User: The target is 5-hydroxyisourate hydrolase, and the site lies mostly on its strands, near the C-terminus.

Target sequence: MGLSTHVLDTMHGGPAAGMEVALFTTEGDAATLVRRFTLNADGRSDGPLYDNSTLKTGTYRLVFDVAGYFKARGVALPEPNFLNKVSLDFGVAHADQHYHVPLLVSPWSYSTYRGS

Starting minibinder: SAFTEREAARLNIRHLRALLAHVEEAHDRGESVEVTSVLPLPVGGRVEVMTIEHDIPADDINPFRRRVNRAIRQYQALL

How do they meet?

Expert: The binder's first strand pairs with the target backbone at Tyr110, Thr112 and Arg114, while its first helix covers neighbouring side chains. Every structure, gain, loss and tie here is computed rather than measured.

User: Binder loop residue Ser1 has no steady contact. Helix residue His15 hydrogen-bonds to target Thr10 and Ser111. How would you describe the impact of Ser1Glu with His15Ile?

Expert: Strongly negative, the predictions say. Ile15 keeps the packing but loses both hydrogen bonds, while Glu1 only grazes the target. The lost bonds are the likely cause, though neither replacement is tested alone.

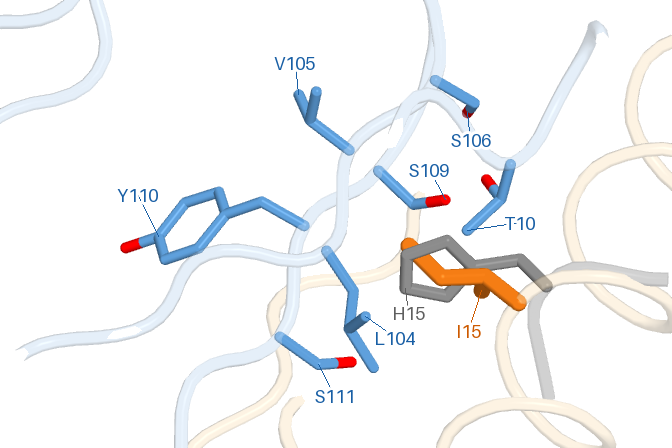
His15Ile is shown near target Thr10 and Ser111, with the old side chain gray, the new orange and target residues blue. Only one of the repeated predictions is pictured each time, with dashes for its possible hydrogen bonds; the text follows the consensus of the predictions, so the two can differ.

User: Binder Val38 pairs with target Tyr110's backbone and rests against that residue. Does Val38Ile weaken binding?

Expert: No, predicted binding is about unchanged. Isoleucine keeps both contacts, and its extra carbon seems to add little. Val38 stays.

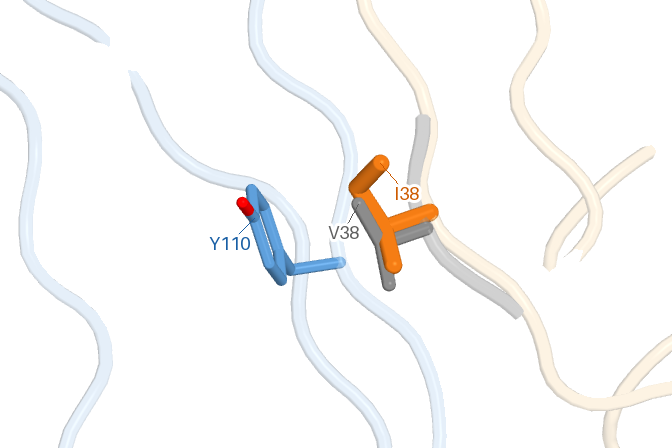
Val38Ile is shown beside target Tyr110.

User: Binder helix residue Val23 touches target Tyr113, and strand residue Val35 grazes target Thr112 and Tyr113. How does Val23Tyr with Val35Tyr alter the interaction?

Expert: It is predicted to be greatly diminished. Tyr35 meets Tyr113, but Tyr23 has no steady contact, and binder Glu31 leaves target Gly115 and Ser116. Two large rings may crowd this region.

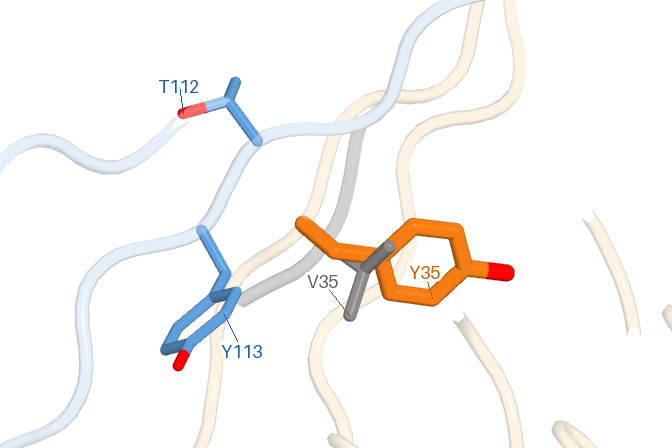
Val35Tyr is shown with target Thr112 and Tyr113.

User: Neither Ala26 in the binder's helix nor His54 in its second strand steadily touches the target. Would Ala26Glu with His54Ala bind more strongly or weakly?

Expert: More strongly, by prediction, so both carry forward. Glu26 reaches target Tyr113 and Gly115, hydrogen-bonding to the latter's backbone, while Ala54 makes no steady contact. The longer reach may help, but the two effects are not separated.

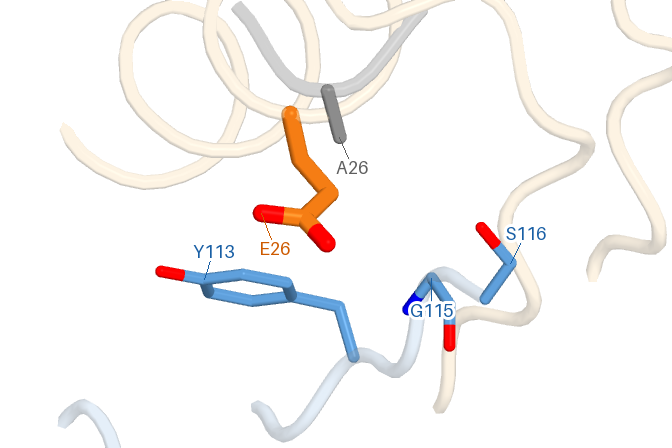
Ala26Glu is shown with target Tyr113, Gly115 and Ser116.

User: Binder helix residue Asn12 hydrogen-bonds to target Ser109. What impact does Asn12Glu have on the best design so far?

Expert: A positive one is predicted, and it is kept. Glu12 bonds to the same serine. A charged acceptor may suit that hydroxyl better, though the contacts alone do not explain the gain.

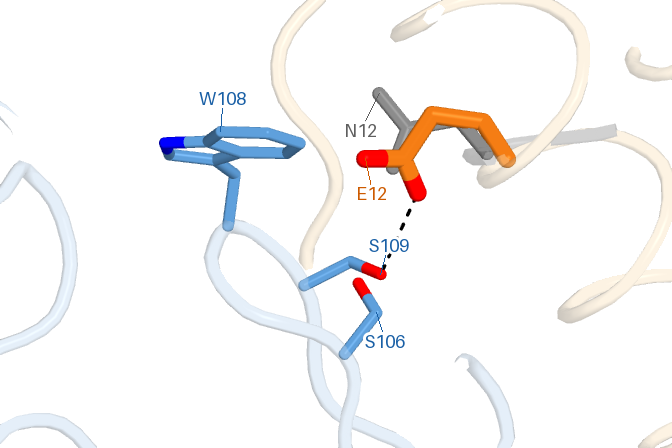
Asn12Glu is shown with target Ser106, Trp108 and Ser109.

User: Binder Glu12 bonds to target Ser109, and strand residue Ser37 to target Ser111. Does Glu12Asn with Ser37Ala weaken binding?

Expert: Yes, predicted binding is weaker. Asn12 keeps its bond, while Ala37 touches Ser111 but lacks a hydroxyl to bond with it. Undoing the previous gain could explain the drop, so the cost of Ser37Ala is uncertain.

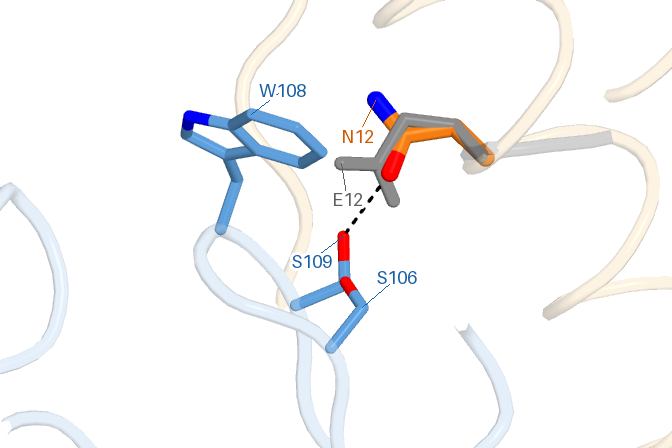
Glu12Asn is shown with target Ser106, Trp108 and Ser109.

User: Binder helix residue Ala8 lies against target Trp108. State how Ala8Val alters the interaction.

Expert: It leaves the modelled interaction essentially unaltered. Valine meets the same tryptophan, and binder Glu12 gains a hydrogen bond to target Ser106 without evident benefit. Ala8 stays.

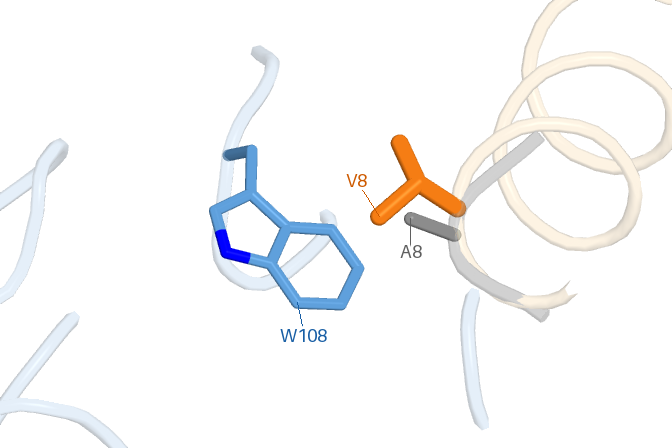
Ala8Val is shown beside target Trp108.

User: Pro40 in the binder's first strand touches target Trp108, while Met50 in the second has no steady contact. Would you call Pro40Gly with Met50Arg stronger or weaker?

Expert: Stronger, as computed, and both carry forward. Gly40's backbone hydrogen-bonds to target Trp108 and Ser109, and binder Pro42 and Val47 now meet target Trp108 and Phe82, respectively. Replacing proline frees a backbone NH, plausibly extending the strand pairing. Arg50 makes no steady contact but may still contribute.

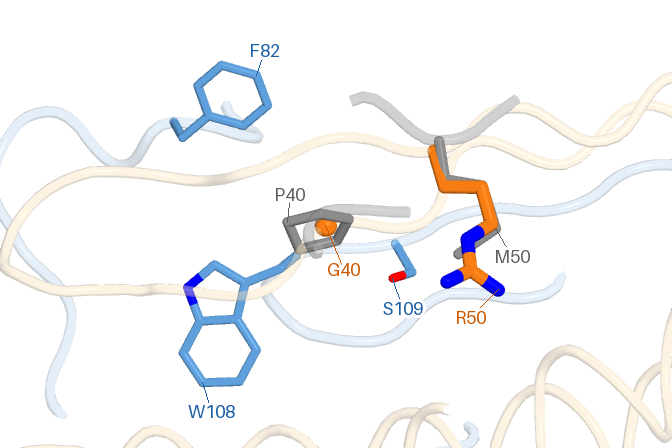
Pro40Gly and Met50Arg are shown with target Phe82, Trp108 and Ser109.

User: Binder helix residue His22 contacts target Leu8 and Tyr113, and strand residue Leu39 brushes target Trp108 and Ser109. What is the impact of His22Val with Leu39Gln?

Expert: Negligible, the predictions suggest, and neither is kept. Val22 trades target Leu8 for Leu104, which binder Leu19 loses, and Gln39 remains peripheral. The packing seems merely redistributed.

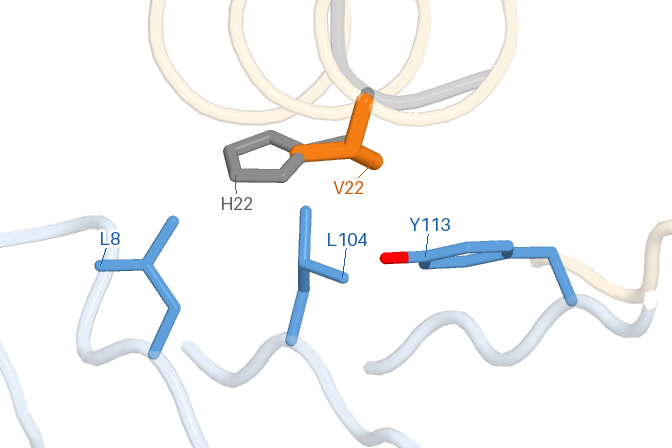
His22Val is shown with target Leu8, Leu104 and Tyr113.

User: Binder loop residue Ser32 bonds to target Ser116 through both backbone and side chain. Does Ser32Leu make a weaker binder?

Expert: No, expected binding is about the same. Leucine keeps the backbone bond, suggesting the hydroxyl is dispensable. Ser32 stays.

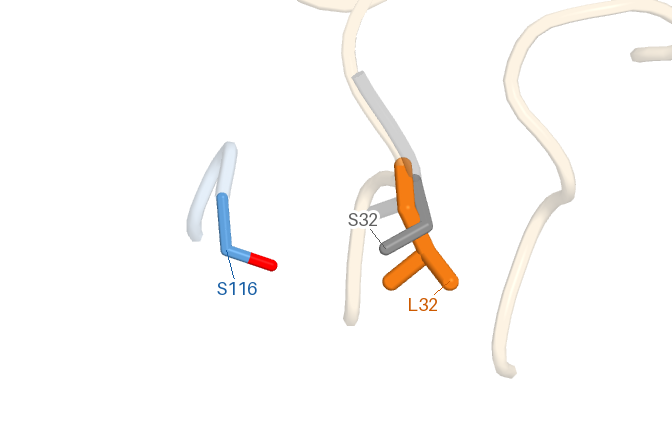
Ser32Leu is shown beside target Ser116.

User: On the binder's helix, Leu11 touches target Met11 and Trp108, and Arg14 bonds to that methionine's backbone. How does Leu11Thr with Arg14Tyr alter the interaction?

Expert: Hardly at all, by prediction, so neither is kept. Thr11 retains both neighbours, and Tyr14 exchanges the bond for contact with target Thr10 and Gly13. Binder Phe3 loses its packing, perhaps offset by new hydrogen bonds from binder Glu12 and His22.

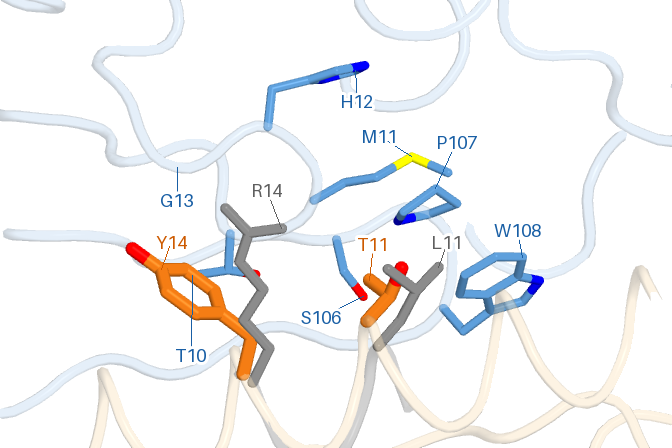
Leu11Thr and Arg14Tyr are shown with target Thr10, Met11, Gly13 and Trp108.

User: Binder Ser32 bonds to target Ser116, and binder Gly40 to target Trp108 and Ser109. Would Ser32Arg with Gly40Thr be stronger or weaker?

Expert: Neither: it is predicted to be comparable to the best design so far, which stands. Both positions keep their backbone pairing. Thr40 loses the Ser109 bond but adds another to Trp108 and touches target Phe82. An available backbone NH may matter more than glycine itself.

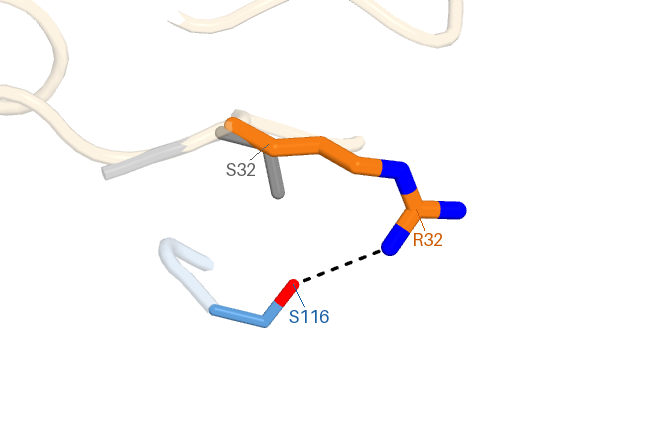
Ser32Arg is shown beside target Ser116.

User: Binder Val35 only skims target Thr112 and Tyr113. How would you describe the impact of Val35Asp?

Expert: Severely negative, as modelled. No reliable bound arrangement emerges, so contacts cannot explain it. Valine favors strands, and a charged aspartate may destabilize this one or the fold behind it.

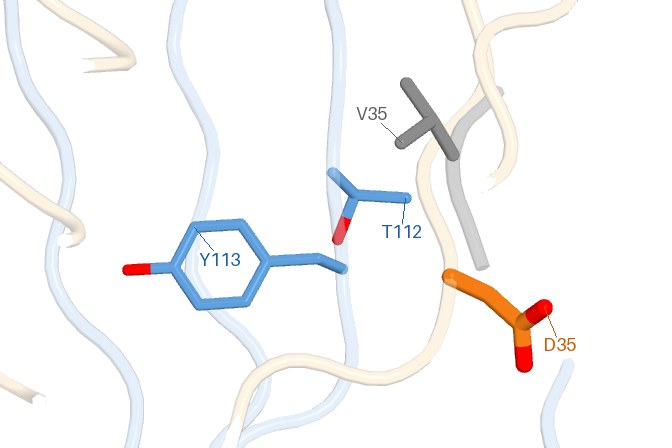
Val35Asp is shown with target Thr112 and Tyr113.

User: Binder loop residue Phe3 nestles against target Met11, Val75 and Trp108, and binder Ser32 bonds to target Ser116. Does Phe3Trp with Ser32Gln weaken binding?

Expert: No, computed binding is similar, and neither is adopted. Trp3 swaps the Val75 contact for a hydrogen bond to target Ala76's backbone, while Gln32 keeps only the backbone bond. Gains and losses may cancel.

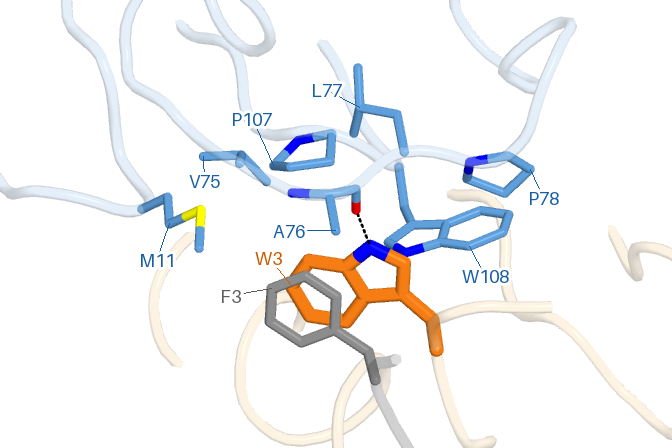
Phe3Trp is shown with target Met11, Val75, Ala76 and Trp108.

User: Binder loop residue Glu31 touches target Ser116 and bonds to its backbone. State how Glu31Asp alters the interaction.

Expert: The predicted interaction is much as before. The shorter aspartate keeps the contact but loses the bond, which is probably worth little at the target's chain end. Glu31 stays.

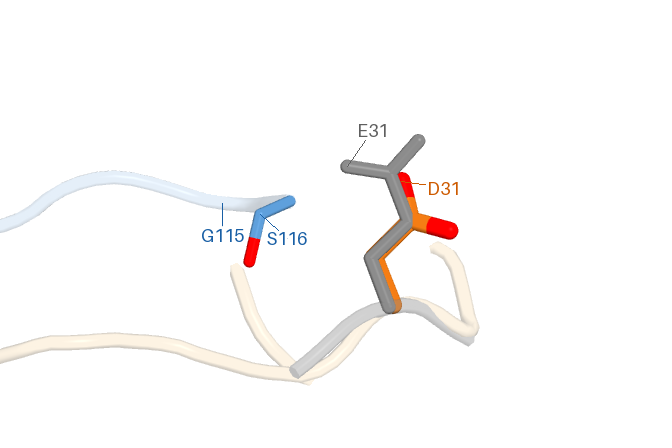
Glu31Asp is shown with target Gly115 and Ser116.

User: Binder Ser32 bonds to target Ser116, and strand residue Val33 grazes target Tyr113 through Gly115. Would Ser32Thr with Val33Met give a stronger or weaker binder?

Expert: Neither, according to the predictions. Thr32 preserves both hydrogen bonds and Met33 settles against Tyr113, but binder Glu26 loses hold of Gly115, possibly an even trade. Neither replacement is kept.

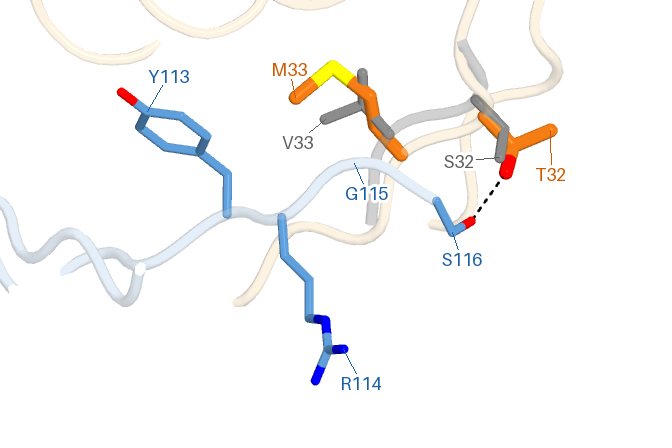
Ser32Thr and Val33Met are shown with target Tyr113 through Ser116.

User: Which design ranks best overall?

Expert: The one carrying Asn12Glu, Ala26Glu, Pro40Gly, Met50Arg and His54Ala, which is predicted to bind far better than the start.

Its sequence: SAFTEREAARLEIRHLRALLAHVEEEHDRGESVEVTSVLGLPVGGRVEVRTIEADIPADDINPFRRRVNRAIRQYQALL

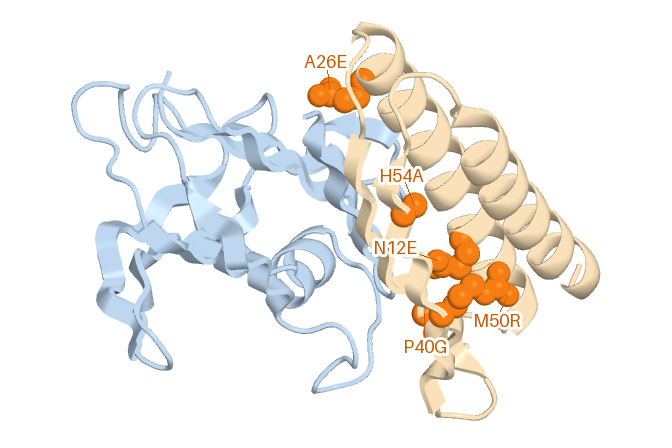
The final complex is shown with the target pale blue, the binder pale orange and side chains that differ from the start as orange spheres.

User: What does this target want from a binder?

Expert: The predictions favor backbone pairing from target Trp108 to Ser116, supplied by binder positions 32, 34, 36, 38 and 40. Position 40 appears to want a free backbone NH, position 38 accepts valine or isoleucine, and position 32 tolerates varied side chains.

On the binder's helix, they favor glutamate at 12 for target Ser109 and, judging from paired replacements, histidine at 15 for target Thr10 and Ser111, and glutamate at 26 beside target Tyr113. Nonpolar binder residues at 3, 8 and 11 cover target Trp108, though larger ones at 3 and 8 bring no evident gain.

They argue against aspartate at binder position 35 and tyrosines together at 23 and 35, where compact valines fare far better. Less certainly, they disfavor proline at 40 and removing the hydrogen-bonding side chains at 15 and 37.